The target is 6,7-dimethyl-8-ribityllumazine synthase from Cupriavidus pinatubonensis, an enzyme of riboflavin biosynthesis. The site combines a β-strand with neighboring helices that carry hydrophobic and acidic side chains, and the binder is a nanobody. All structures and effects on binding described here are computed predictions, not laboratory measurements.

Target sequence: MDHGFYPSNLDGEGLRIGIVQARFNEPVCAELLEACVAELEKLGVEGEDTLVVTVPGALEVPLALQKMAESGQFDALVALGAVVRGETYHFELVSNESGAGITRVGLDFNMPVANGILTVDTDEQAHARTREKGRDCARAAVEMANLVVALDSLRDQEDEEDEDDDE

Starting nanobody: EVQLVESGGGLVQPGGSLRLSCAASGFTFSDFYMSWVRQAPGKGLEWIGVIFFSGTAFYNPSLKSLVTISRDNSKNTLYLQMNSLRAEDTATYYCARLQIVWLGHALTGTDIWGQGTTVTVSS

This is the structural model for those sequences.
Amino acid sequence: MDHGFYPSNLDGEGLRIGIVQARFNEPVCAELLEACVAELEKLGVEGEDTLVVTVPGALEVPLALQKMAESGQFDALVALGAVVRGETYHFELVSNESGAGITRVGLDFNMPVANGILTVDTDEQAHARTREKGRDCARAAVEMANLVVALDSLRDQEDEEDEDDDE
Amino acid sequence: EVQLVESGGGLVQPGGSLRLSCAASGFTFSDFYMSWVRQAPGKGLEWIGVIFFSGTAFYNPSLKSLVTISRDNSKNTLYLQMNSLRAEDTATYYCARLQIVWLGHALTGTDIWGQGTTVTVSS
């Protein structure tokens, strides 16, 4: 086989996406959501398959993601929020604990989670990044949802009787 | 007590415009998504759109050109602006509160409904 193999797959049709949106720094979070949802729609994800919930801030995001992952209703999740150094008394603590919690949910539940929580020094920096970050999170969620399914199929190859999984 | 009270309905001629209001009380309005839903006589519920606490709104694609949803969090009030009204827009219009939103069909996430206000579009 000439094999450079699994191309990235940005086809969102049929995928179920859960979004946790933090409320802290509301204007930034609104821009992130608008960009993310617009890109999900462009990739073929239906609004009927997209759930959005809100939480107070970045520290509350991992638990909401965990409840979504536990539900079995989603193929990928997205976290949207902002942590701004001048507005967050314990910036490093909030940024690190939120990010670690998000990663843990993804690994514990075999659930792709795109981390769209901006960690920046100023509101201006946050606003400058919202459109790209929201778009990139949507693309990562779709690509990773499809990749997980493709990787799961490697197990099915071992279960096929008498079929050649090497030829 | 959580309450949603719609107002501003009435008789309007085809091609006219109307602005509905929904007064909210008994909860922290700015923490919730809000939506408008309508029910034509003898028909099921039709979702119009949802508005986030930030003012970002998502609409039923078939109604997007007819309506604008807005909110004033300082007054605990939700609004629906309707333009170019037609006879098929005759319905009872409800405001609704949500905490979770399925984009494209916000009916499922509704936990509180208003009493409704009736709009009649007739020559």

Numbering is sequential along each chain and follows no antibody scheme. Each design makes substitutions in the parent sequence, the best nanobody up to that point, and is compared with it.

Design 1 makes Q99I and I100M in CDR3, where Q99 grazes the target strand and I100 rests on target L51 and V53. Predicted affinity increases, and both substitutions are kept. I99 has no stable contact and M100 touches only target L51, so the contacts do not explain the gain.

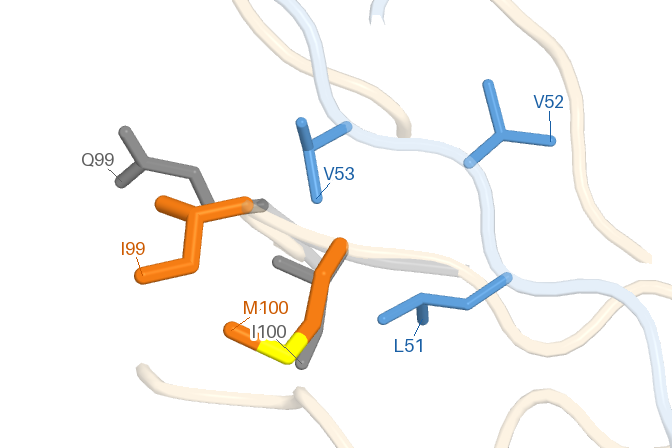
Q99I and I100M are shown near target L51, V52 and V53, with old side chains gray, new ones orange and target residues blue. In every panel, a dashed line is a polar contact in that particular model; the discussion ignores those that don't recur across predictions.

Design 2 combines Y33Q in CDR1 with F53L in CDR2. Y33 lies along target V52 to T54, hydrogen bonding to the backbone, while F53 covers target Q21, R23, E26 and T54. The pair ranks worse. Q33 only brushes target T54, L53 retains just target R23 and E26, and binder D31 loses its salt bridge to target R23. Reduced coverage of the strand is a plausible cause.

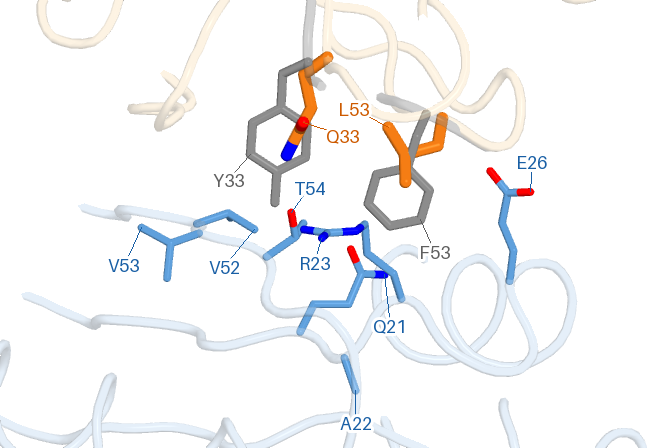
Y33Q and F53L appear with target Q21, R23, E26 and V52 to T54.

In design 3, T56A removes a CDR2 hydroxyl that hydrogen bonds to target E34. The substitution is expected to reduce affinity. A56 still touches that glutamate, but the lost bond apparently goes uncompensated in this background.

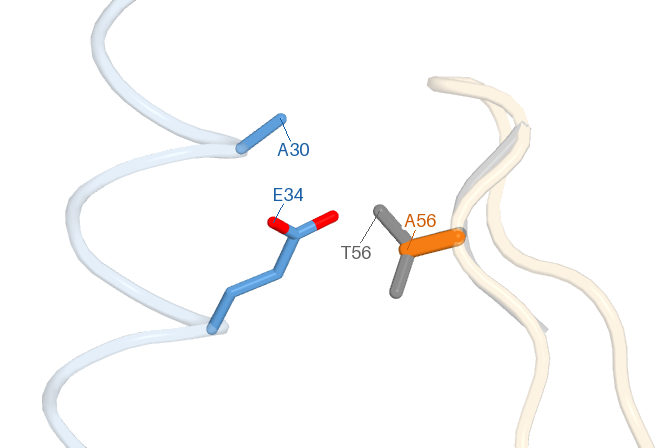
T56A is shown beside target A30 and E34.

Design 4 introduces S54R, T56N and V101Y. S54 skims target E26 and A30, T56 bonds to target E34, and V101 pairs its backbone with target V52. The predicted effect is strongly negative. No reliable pose emerges, leaving the cause unresolved.

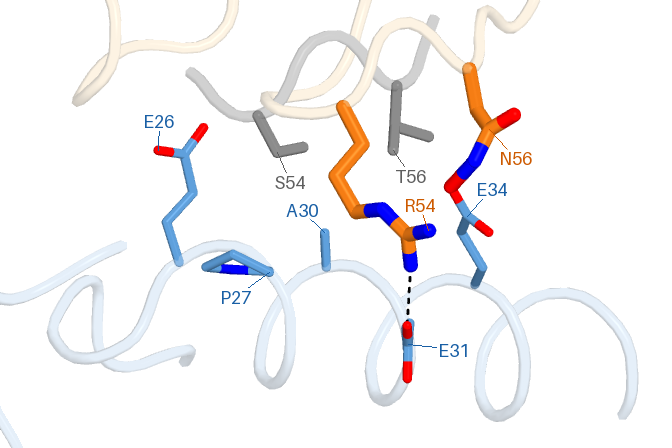
S54R and T56N are drawn with target E26, A30, E31 and E34.

Design 5 makes F53Q, replacing the ring that lies against target Q21, R23, E26 and T54. This is predicted to stabilize the complex and enters the parent sequence. Q53 hydrogen bonds to target Q21, binder F32 reaches target R23, and binder I99 pairs its backbone with target T54, although the binder's D31 salt bridge is lost. An amide probably suits this polar patch better than a phenyl ring.

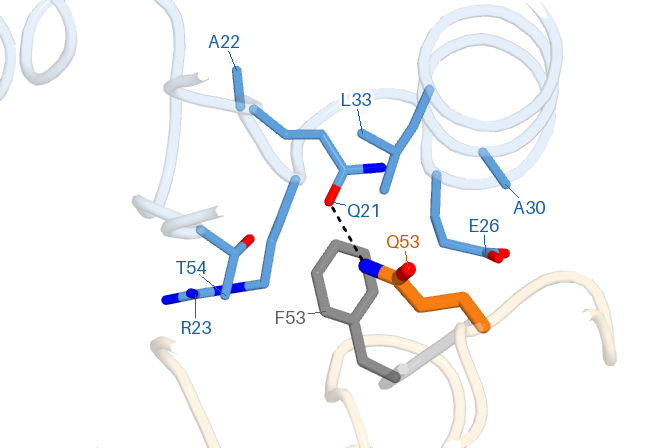
F53Q is shown among target Q21, R23, E26 and T54.

Design 6 pairs S54A with W102R. S54 lightly touches target A30 and E34, and W102 lies against target D49, T50, L51 and F74. Predicted affinity is essentially unchanged, and the parent sequence stays. A54 contacts target E34 and R102 bonds to the backbone of target E48, gains possibly offset as binder F58 and L103 lose contact with target V37.

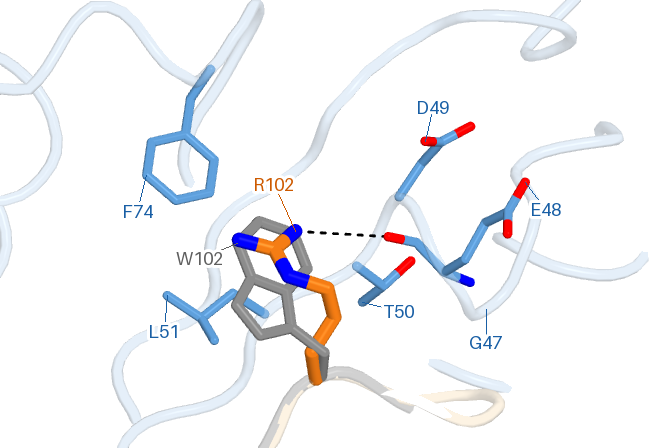
W102R appears beside target G47 to L51 and F74.

In design 7, F58Y and L103Y alter two residues that touch target V37. L103 also contacts target V52 and forms backbone hydrogen bonds with target G47 and T50. The design ranks far worse, with no dependable pose. Added bulk or hydroxyl groups may fit poorly on this hydrophobic patch, but neither substitution is tested alone.

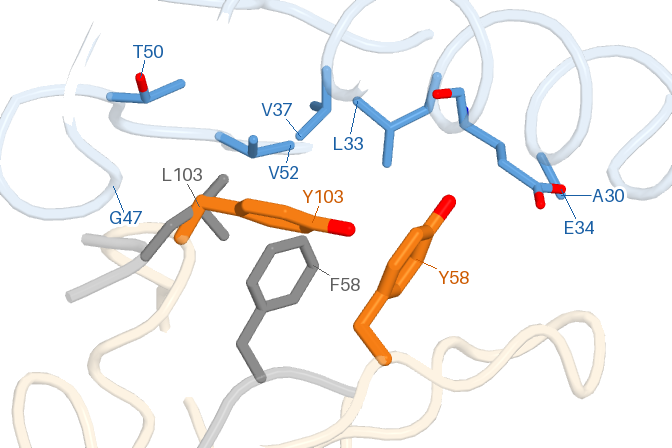
F58Y and L103Y are shown around target V37, G47, T50 and V52.

Design 8 carries S30H, F32D and T56N. S30 grazes target E26, F32 rests on target R23, and T56 bonds to target E34. Predicted affinity decreases. H30 remains peripheral, D32 finds no lasting partner, and N56 bonds instead to the backbone of target A30. Losing the aromatic contact, the glutamate bond or both could account for the decline.

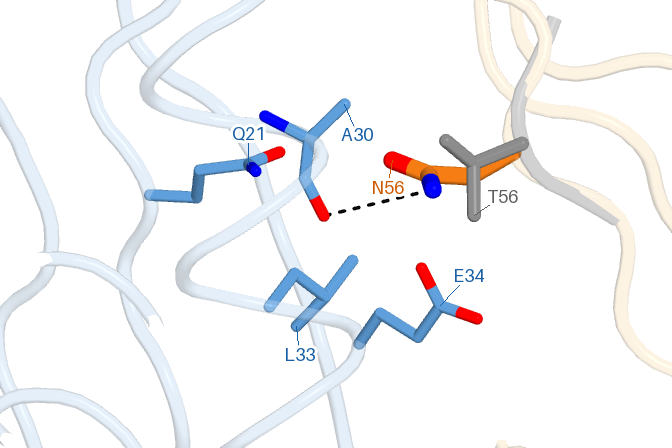
T56N is shown near target A30 and E34, with the old binder superimposed on the new pose.

Design 9 makes T56L, I99F and M100L. T56 bonds to target E34, I99 pairs with target T54, and M100 covers target L51 and V53. Together the substitutions are predicted to destabilize the complex greatly. L100 keeps the same partners, but L56 and F99 lose their predecessors' hydrogen bonds, and CDR1 loses its packing against target R23. These losses probably add up.

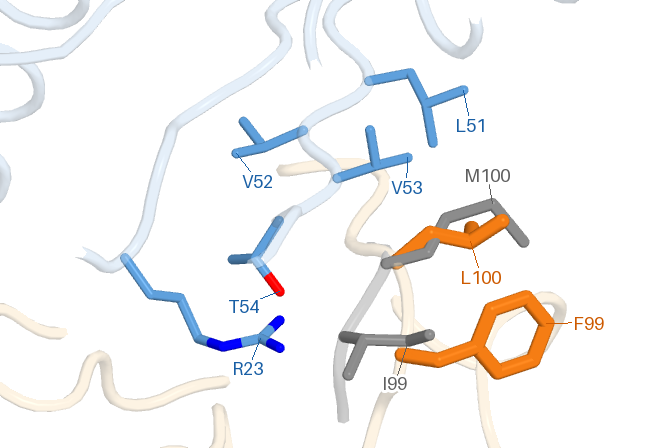
I99F and M100L are drawn with target R23 and L51 to T54.

Design 10 combines F52L with S54A and W102R. F52 contacts target L33 and V37, S54 skims target A30 and E34, and W102 lies on target D49 to L51 and F74. The predicted effect is positive, and all three are carried forward. L52 touches target L33, while A54 and R102 repeat their contacts from design 6. Only F52L separates the two designs, so it accounts for the gain in this combination. The smaller side chain may help binder F58 and L103 stay on target V37.

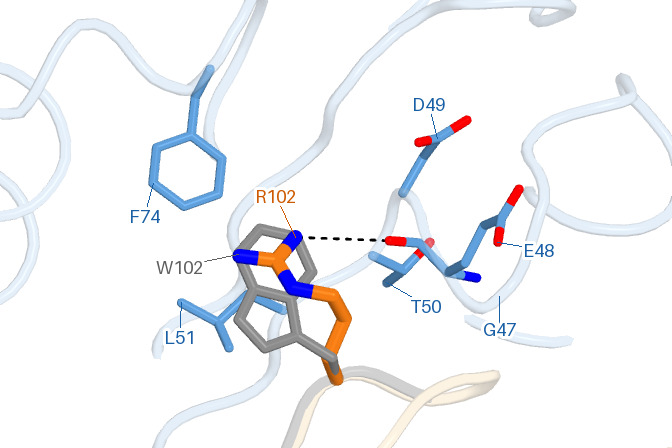
W102R is shown with target E48, L51 and F74.

Design 11 introduces Y33W and A54Y. Y33 bonds to target Q21 and nestles against target L33 and V52 to T54, while A54 touches target E34. Predicted affinity decreases sharply, and the binder cannot be placed with confidence. Crowding by either larger ring is possible but unconfirmed.

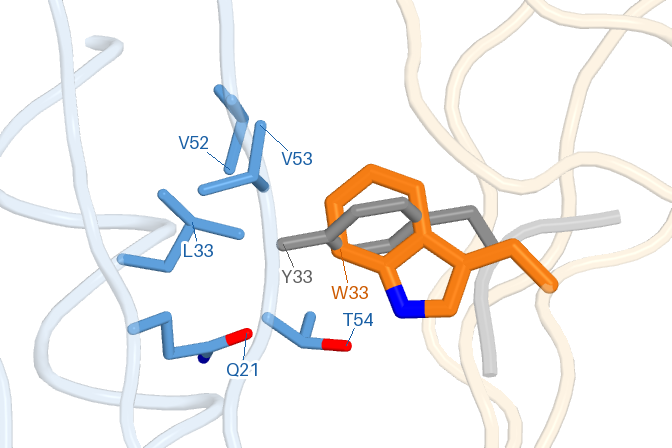
Y33W appears among target Q21, L33 and V52 to T54.

Design 12 makes F32Y and T56A, where F32 rests on target R23 and T56 bonds to target E34 through both side chain and backbone. It ranks about level with the parent sequence and is not adopted. Y32 preserves the arginine contact, and the backbones of binder G55 and A56 both bond to target E34. This may explain why losing the hydroxyl is tolerated here, unlike in design 3.

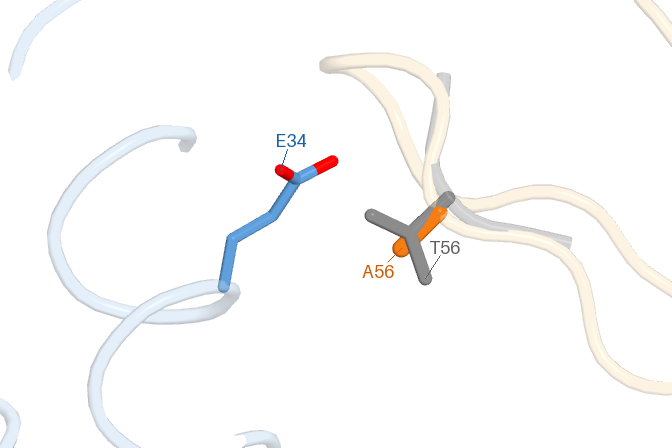
T56A is drawn next to target E34.

Design 13 repeats F32Y and T56A and adds Y33F, removing the hydroxyl from a residue that bonds to target Q21. It is expected to reduce affinity slightly. F33 keeps most of the packing but lacks that bond, and Y32 no longer holds target R23. Comparison with design 12 points to Y33F, suggesting a modest contribution from the hydroxyl.

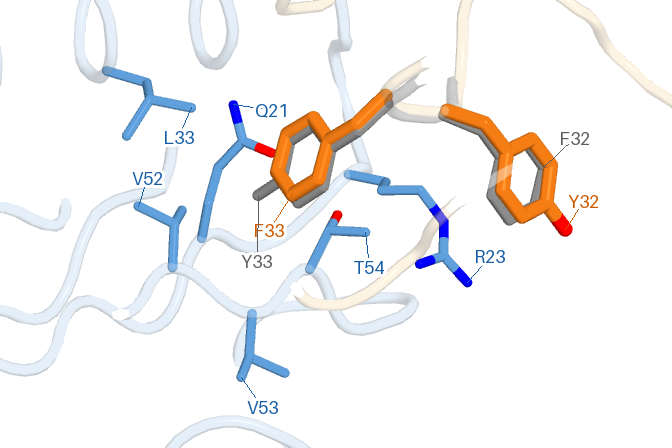
F32Y and Y33F are shown with target Q21, R23, L33 and V52 to T54.

In design 14, A54R lengthens a side chain that touches target E34. The predicted effect is neutral, so alanine stays. R54 forms a salt bridge with target E31 but also approaches target R131, and attraction and repulsion may cancel. Binder F58 also loses contact with target V37.

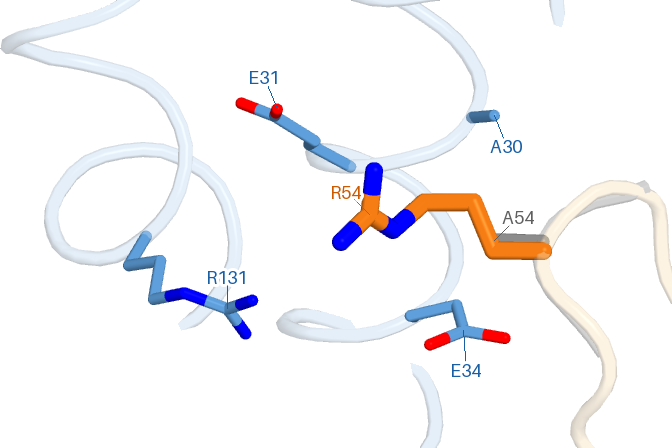
A54R appears with target A30, E31, E34 and R131.

Design 15 makes T56R and F58K, replacing residues that bond to target E34 and cover target V37, respectively. It ranks far worse and yields no credible pose. Despite the acidic residues nearby, long cationic side chains may be poor replacements for a compact hydrogen bond donor and a hydrophobic ring.

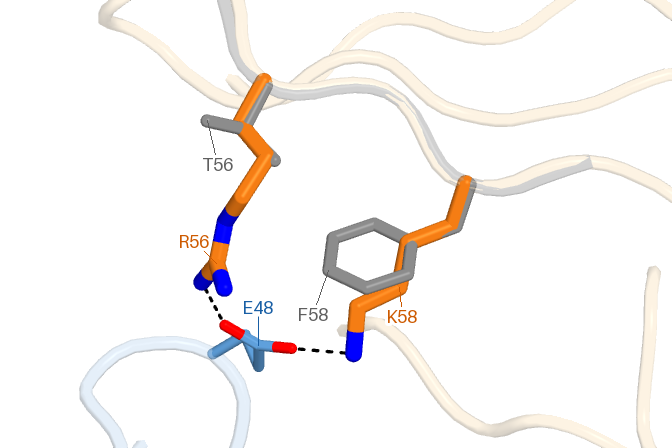
T56R and F58K are shown with target E48, the old binder being overlaid on the new pose.

Design 10 is the best overall, carrying F52L, F53Q, S54A, Q99I, I100M and W102R. It ranks far better than the starting nanobody, and its interface is predicted with moderate confidence.

Final nanobody: EVQLVESGGGLVQPGGSLRLSCAASGFTFSDFYMSWVRQAPGKGLEWIGVILQAGTAFYNPSLKSLVTISRDNSKNTLYLQMNSLRAEDTATYYCARLIMVRLGHALTGTDIWGQGTTVTVSS

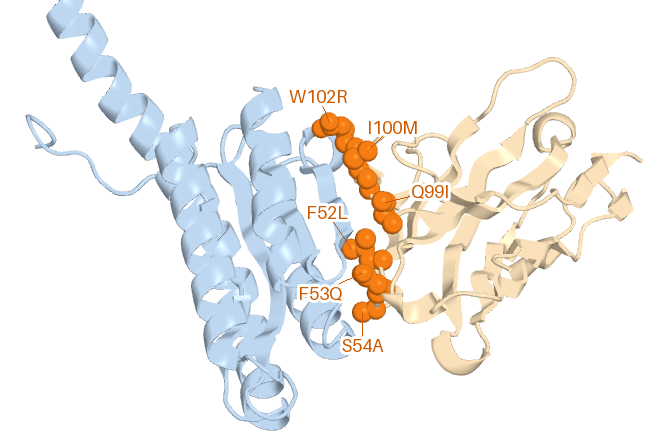
The final complex shows the target in pale blue and the binder in pale orange, with side chains that differ from the start as orange spheres.

The predictions favor a CDR3 whose backbone pairs with the target from G47 to T54, through binder I99, V101, L103 and G104, with nonaromatic hydrophobic side chains at binder positions 99, 100 and 103. Binder L52, F58 and L103 cover the hydrophobic patch at target L33 and V37, while binder Y33 and Q53 supply hydrogen bonds to target Q21. An aromatic residue at binder position 32 suits target R23, and a small residue at binder position 56 should preserve hydrogen bonding to target E34. Arginine is tolerated at binder position 102, and at 54 in the final background, without a clear benefit of its own. The predictions disfavor replacing binder Y33, and combinations that put bulkier or charged groups against target V37 or new aromatic rings on the backbone-pairing residues of CDR3.